# Side-chain substitutions in a minibinder for ribosomal protein uL10

The starting design is a 70-residue minibinder made of two helices joined by a short loop. It lies along a largely hydrophobic helical stretch of its target, large ribosomal subunit protein uL10 from *Chloroflexus aurantiacus*.

Target sequence: MPTPRKIETVSTLTEKLNRAQLVVVADYRGDGKGMSVADMTELRRKLREHGGEVVVAKNTLLKIAAHNTGHEALDPLLAGPTAVTLGYDDVSKVAKALLDYLKSGNKSFTVRGALLGNTLLPADALEQVTKLPSREQALAQVVGGIAAPVSGVVGVLNAAISNVLYVLQARIDQLQPQGETA

Starting design: SLEERVEDLFEKIEKAEKEVAFFFRMMAEMFEGEGEVNKMLDKNEEKWQKLLEELREKLEDIREKVEKLQ

The binder's first helix runs from target Leu168 past Val150 to a patch of strands around Leu116 and Leu121. In the loop, binder Glu34 forms a salt bridge with target Arg135. The second helix returns along target Val142, Val154, Ile161 and Ile172.

All structures and effects here are computed rather than measured, and come from comparing predicted interfaces. Each mutant is built on, and compared with, the best design so far, called the working design.

## 1. Positions 9, 62 and 69

The first mutant changes leucine 9 to lysine, isoleucine 62 to valine and leucine 69 to isoleucine. Leu9 rests against target Ala160, Ile161 and Val164, while Ile62 meets target Leu165 and Leu69 meets target Ile172.

It ranks lower, and the starting design stays. No reliable binding pose emerges. Placing a charged lysine on a hydrophobic patch is a plausible cause, though the substitutions are not separated.

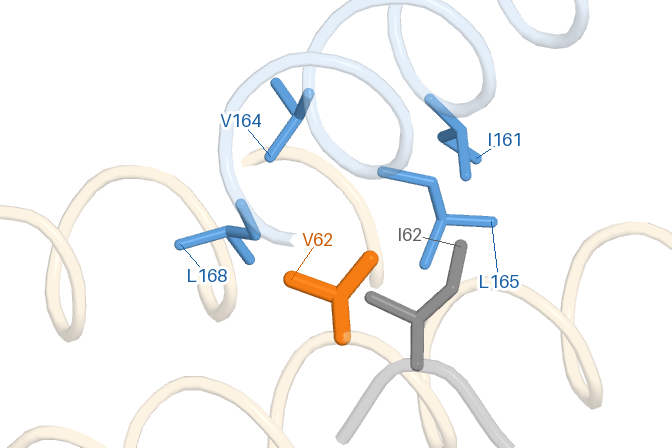
Isoleucine 62 to valine near target Ile161, Val164, Leu165 and Leu168, with the old side chain gray, the new one orange and target residues blue. Dashes in these pictures mark polar contacts in a single prediction; some don't hold up in repeat predictions, and the text doesn't count them.

## 2. Positions 19, 23 and 51

Glutamate 19 goes to isoleucine, phenylalanine 23 to tyrosine and leucine 51 to glutamate. Glu19 grazes target Gln128 and Val153, and Leu51 has no consistent partner. Phe23 sits among target Leu132, Pro133, Ala147, Pro149 and Val150.

The combination is predicted to be advantageous and becomes the working design. Tyr23 keeps Pro149 and Val150 and hydrogen bonds to target Gln141, while Ile19 and Glu51 make only glancing contact. The added hydroxyl may help, but credit belongs to the set.

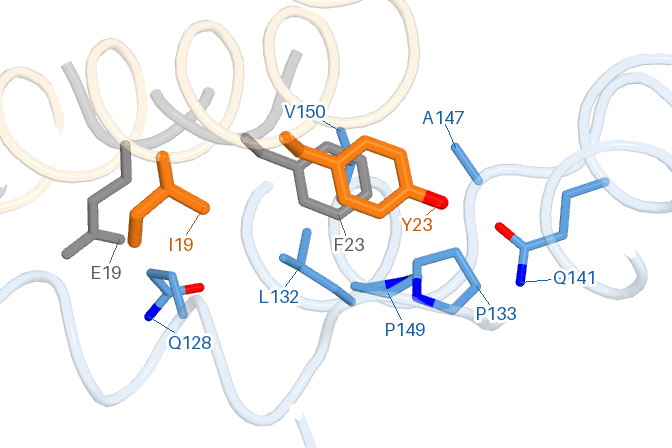
Phenylalanine 23 to tyrosine and glutamate 19 to isoleucine, with target Gln128, Gln141, Pro149 and Val150.

## 3. Positions 5, 29 and 52

This mutant changes arginine 5 to leucine, glutamate 29 to arginine and leucine 52 to alanine. Arg5 hydrogen bonds to target Asn163 and touches Val164. Glu29 brushes target Thr119, and Leu52 lies against target Val154.

The mutant ranks lower and is dropped. Leu5 cannot form the hydrogen bond, Ala52 no longer reaches Val154, and Arg29 only skims the target's strands. Either loss could contribute.

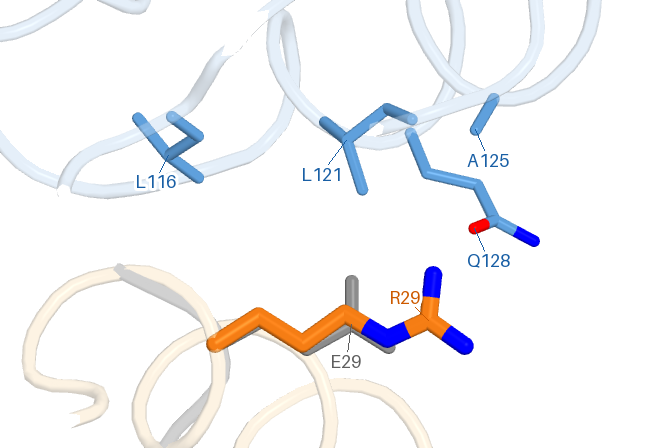
Glutamate 29 to arginine near target Leu116, Leu121, Ala125 and Gln128, with the old binder laid onto the new pose.

## 4. Positions 27 and 44

Methionine 27, which contacts target Ala138, goes to tyrosine. Asparagine 44, which just reaches target Val142, goes to leucine.

The pair ranks higher and is carried forward. Tyr27 covers target Pro133 and Ala138 and takes over the hydrogen bond to Gln141, while binder Tyr23 now bonds to the backbone of target Gln128. Leu44 settles against target Val142, Gly145 and Ala147. Both substitutions appear to cover underused nonpolar surface, where small target residues leave room for larger partners.

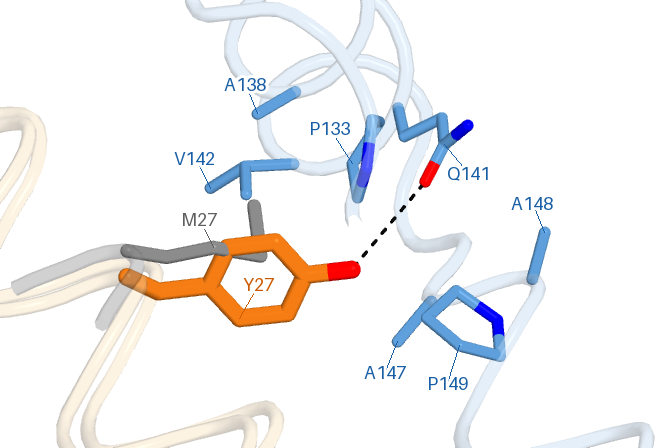
Methionine 27 to tyrosine, with target Pro133, Ala138, Gln141 and Val142.

## 5. Positions 9, 22 and 52

Here leucine 9 goes to phenylalanine, phenylalanine 22 to tyrosine and leucine 52 to isoleucine. Leu9 contacts target Ala160, Ile161 and Val164, Phe22 contacts target Leu121, Gln128 and Leu132, and Leu52 contacts target Val154.

The set is predicted to be strongly damaging and is discarded. Phe9 and Ile52 keep the same partners, while Tyr22 moves to target Pro122 and Ala125. The contacts do not single out a cause.

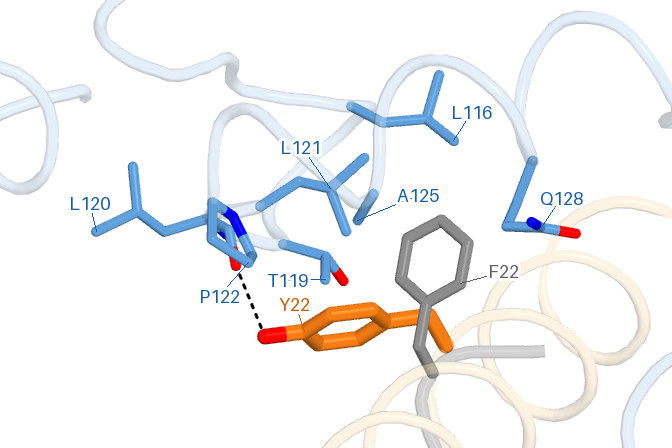
Phenylalanine 22 to tyrosine, with target Leu121, Pro122, Ala125 and Gln128.

## 6. Position 52

Leucine 52, the neighbor of target Val154, is changed to phenylalanine alone.

This mutant ranks far lower, so Leu52 stays. Phe52 still touches Val154, but across the binder Ile19 loses target Val153 and Phe24 loses target Val150. The rigid ring may disturb how the helices sit together on the target. Leucine's particular shape seems to matter, since the mutants carrying alanine or isoleucine here also rank lower.

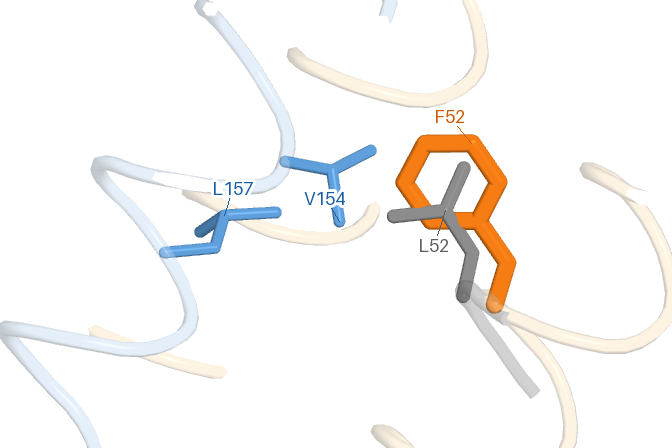
Leucine 52 to phenylalanine beside target Val154 and Leu157.

## 7. Positions 31, 34 and 55

The substitutions are phenylalanine 31 to valine, glutamate 34 to aspartate and leucine 55 to phenylalanine. Phe31 lies on target Arg135, Ala138 and Leu139, and Glu34 pairs with Arg135. Leu55 contacts target Leu157, Asn158 and Ile161.

Together they are predicted to be tolerated, and the working design is unchanged. Val31 keeps only Leu139, and the shorter Asp34 loses the salt bridge. Phe55 adds target Val154, which binder Leu52 gives up. Gains and losses may cancel, or each may be small.

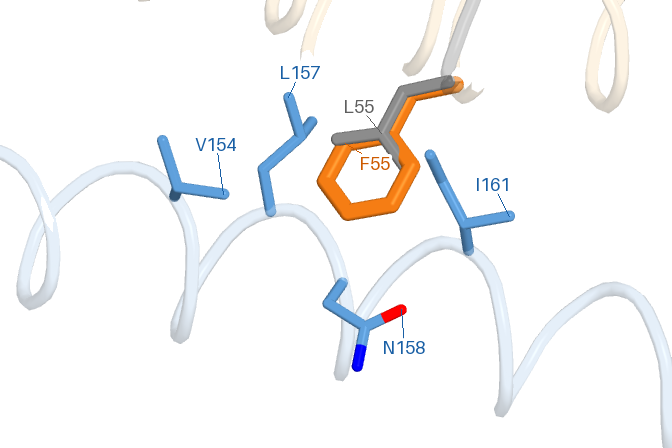
Leucine 55 to phenylalanine, with target Val154, Leu157, Asn158 and Ile161.

## 8. Positions 22, 26 and 40

Phenylalanine 22 goes to asparagine, methionine 26 to isoleucine and methionine 40 to alanine. Phe22 touches target Leu121, Gln128 and Leu132, Met26 touches target Leu116, Thr119 and Leu132, and Met40 touches target Val142 and Val143.

The result ranks higher and replaces the working design. Ile26 now meets Leu121 as well as Leu116 and Leu132, Asn22 lies by target Pro122 and Ala125, and Ala40 hardly makes contact. Binder Ile19 and Arg25 gain hydrogen bonds to target Gln128 and Leu120, respectively, while Tyr23 leaves Gln128. Less bulk may let the first helix seat more closely, though no substitution is isolated.

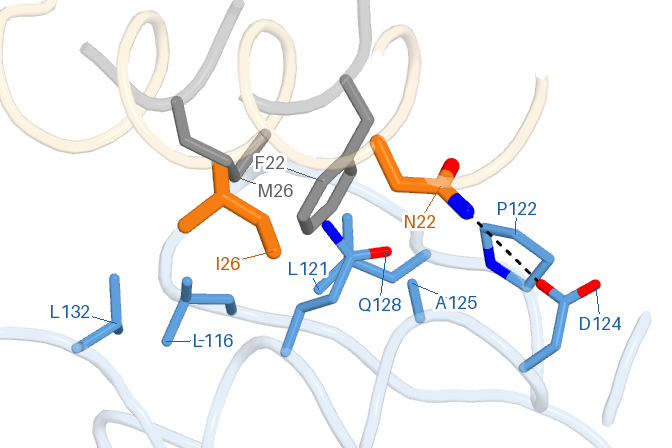
Methionine 26 to isoleucine and phenylalanine 22 to asparagine, with target Leu116, Leu121, Pro122, Ala125 and Leu132.

## 9. Position 13

Isoleucine 13, which rests on target Leu157, is changed to leucine.

The substitution is predicted to be advantageous and is kept. Leu13 has the same partner, so the contacts do not explain the gain. Leucine branches farther from the backbone and generally favors helices more than isoleucine does, which may improve the fit.

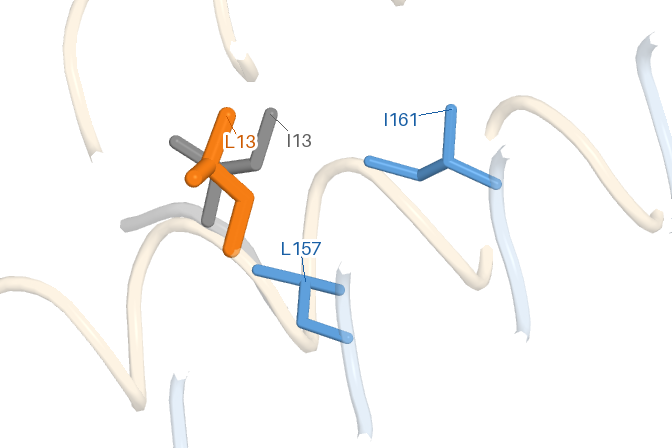
Isoleucine 13 to leucine beside target Leu157 and Ile161.

## 10. Position 55

Leucine 55 goes to methionine, at the site formed by target Leu157, Asn158 and Ile161.

The mutant ranks far lower and is set aside. Met55 keeps these partners and picks up target Val154, which binder Leu52 loses. The same exchange occurs in the tolerated mutant with Phe55, so it is not a sufficient explanation. Methionine's flexible chain may pack less firmly than leucine or an aromatic ring.

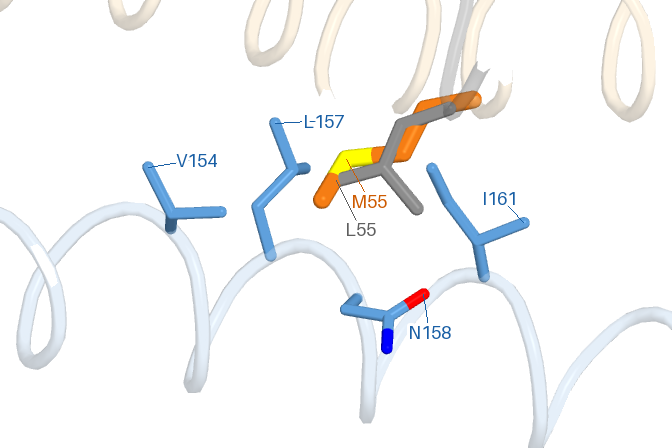
Leucine 55 to methionine, with target Val154, Leu157, Asn158 and Ile161.

## 11. Positions 34, 48 and 55

This mutant combines glutamate 34 to serine, tryptophan 48 to threonine and leucine 55 to methionine. Glu34 pairs with target Arg135, Trp48 spans target Val150, Ser151 and Val154, and Leu55 contacts target Leu157, Asn158 and Ile161.

The predicted damage is large, and none is retained. The pose shifts, Thr48 keeps only Val150, and Met55 again reaches Val154. Ser34 loses the salt bridge, which binder Glu36 takes up. Because Met55 is already damaging alone, the effect of the other two is uncertain.

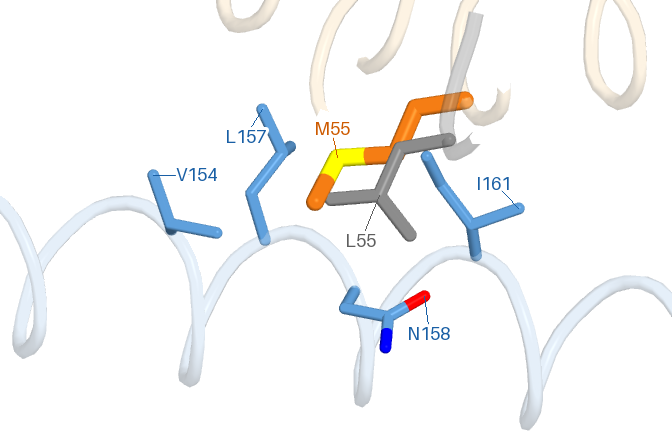
Leucine 55 to methionine in the combined mutant, near target Val154, Leu157, Asn158 and Ile161.

## 12. Positions 13, 23 and 37

Leucine 13 returns to isoleucine, tyrosine 23 goes to leucine and valine 37 to isoleucine. Leu13 touches target Leu157, Tyr23 covers target Ala147, Pro149 and Val150, and Val37 meets target Leu139.

With a far lower ranking, this mutant is also dropped. It yields no dependable pose. Earlier designs hold a pose with Ile13, which casts suspicion on the lost ring at 23 or the added bulk at 37.

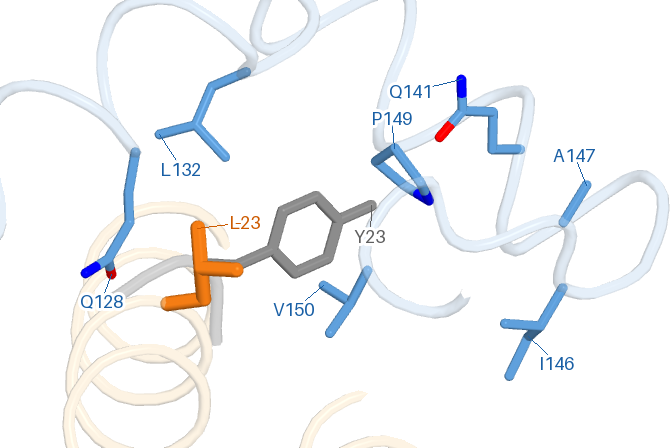
Tyrosine 23 to leucine near target Leu132, Ala147, Pro149 and Val150.

## 13. Positions 62 and 69

Isoleucine 62, on target Leu165 and Leu168, goes to leucine. Leucine 69, on target Ile172, goes to phenylalanine.

The ranking is essentially level, and the working design stands. Leu62 contacts target Val164 and Leu165, and Phe69 spreads over target Leu168, Arg171, Ile172 and Leu175. Wider contact at this end appears to add little.

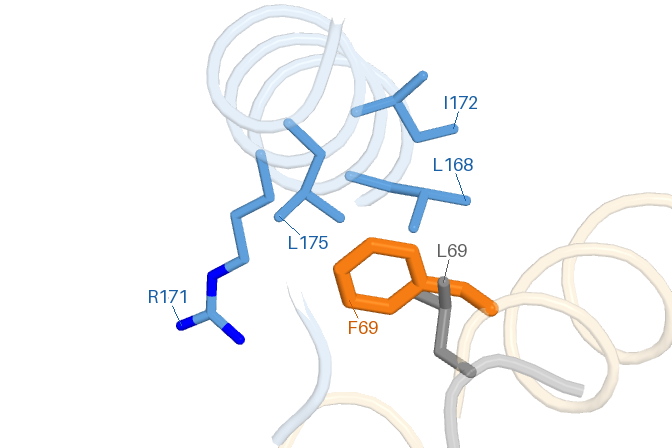
Leucine 69 to phenylalanine, with target Leu168, Arg171, Ile172 and Leu175.

## 14. Position 48

Tryptophan 48, which spans target Val150, Ser151 and Val154, goes to threonine alone.

The change is predicted to be severely damaging, so Trp48 remains. The complex has no well-defined pose. The broad indole ring probably anchors the middle of the interface, covering nonpolar surface that a small, polar threonine cannot.

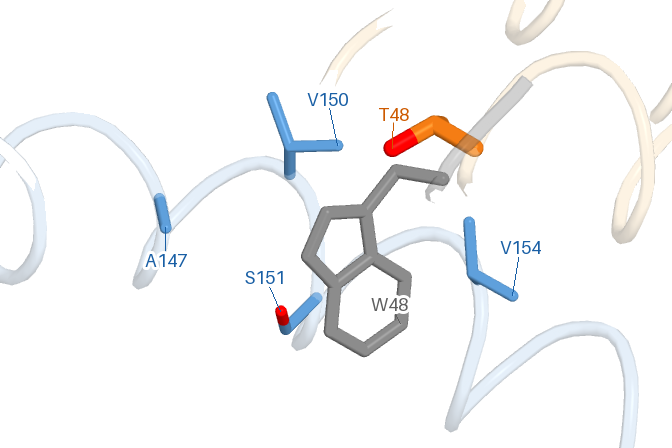
Tryptophan 48 to threonine near target Ala147, Val150, Ser151 and Val154.

## 15. Positions 19 and 26

Isoleucine 19 goes to threonine and isoleucine 26 to phenylalanine. Ile19 touches target Val153 and bonds through its backbone to target Gln128. Ile26 sits among target Leu116, Leu121 and Leu132.

The pair ranks lower and is not adopted. Thr19 keeps both partners and Phe26 adds target Thr119, but binder Asn22 loses target Pro122 and Ala125, and Tyr23 moves from target Ala147 back toward Gln128. The larger ring may undo the seating reached with Ile26, although Thr19 could also contribute.

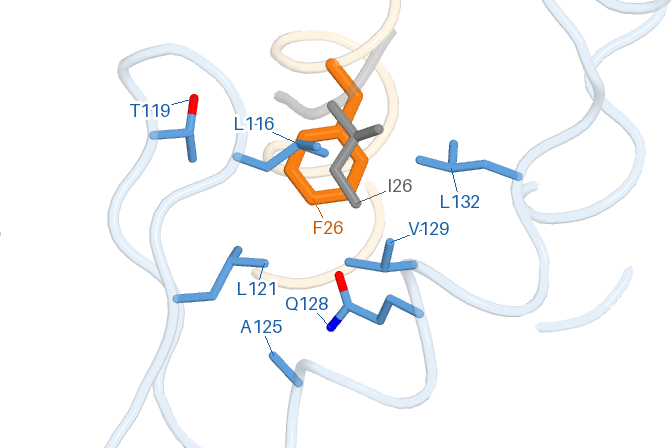
Isoleucine 26 to phenylalanine, with target Leu116, Thr119, Leu121 and Leu132.

## The final design and what the target favors

The best design carries the substitutions of mutants 2, 4, 8 and 9. It ranks far higher than the start, and its interface is predicted with confidence.

Final design: SLEERVEDLFEKLEKAEKIVANYFRIYAEMFEGEGEVNKALDKLEEKWQKELEELREKLEDIREKVEKLQ

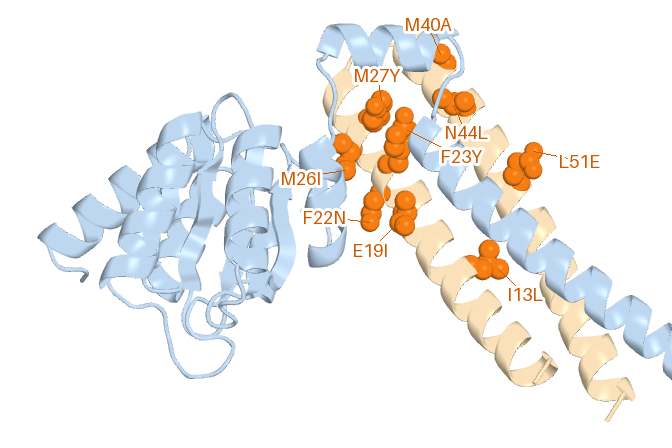
The whole final complex, with the target pale blue, the binder pale orange and side chains that differ from the start as orange spheres.

The predictions favor a hydrophobic face fitted closely to the target stretch from Val150 to Ile161. Single substitutions give the firmest guidance: binder position 48 favors tryptophan over threonine, and positions 13, 52 and 55 favor leucine over isoleucine, phenylalanine and methionine, respectively. Binder Leu9 continues this face toward target Val164.

Combined substitutions suggest tyrosines at binder positions 23 and 27, covering target Pro149 and Pro133 and offering a hydroxyl to Gln141. They also favor leucine at 44 against target Gly145 and Ala147, and compact residues at 22 and 26 beside the target's strands. The Glu34 salt bridge and the exact hydrophobic residues at 62 and 69 appear less critical.

The predictions argue against shrinking Trp48 and, less certainly, against a charge at 9, loss of the ring at 23 or a bulky ring at 26. Throughout, they favor side chains of the right shape over those that merely touch more of the target.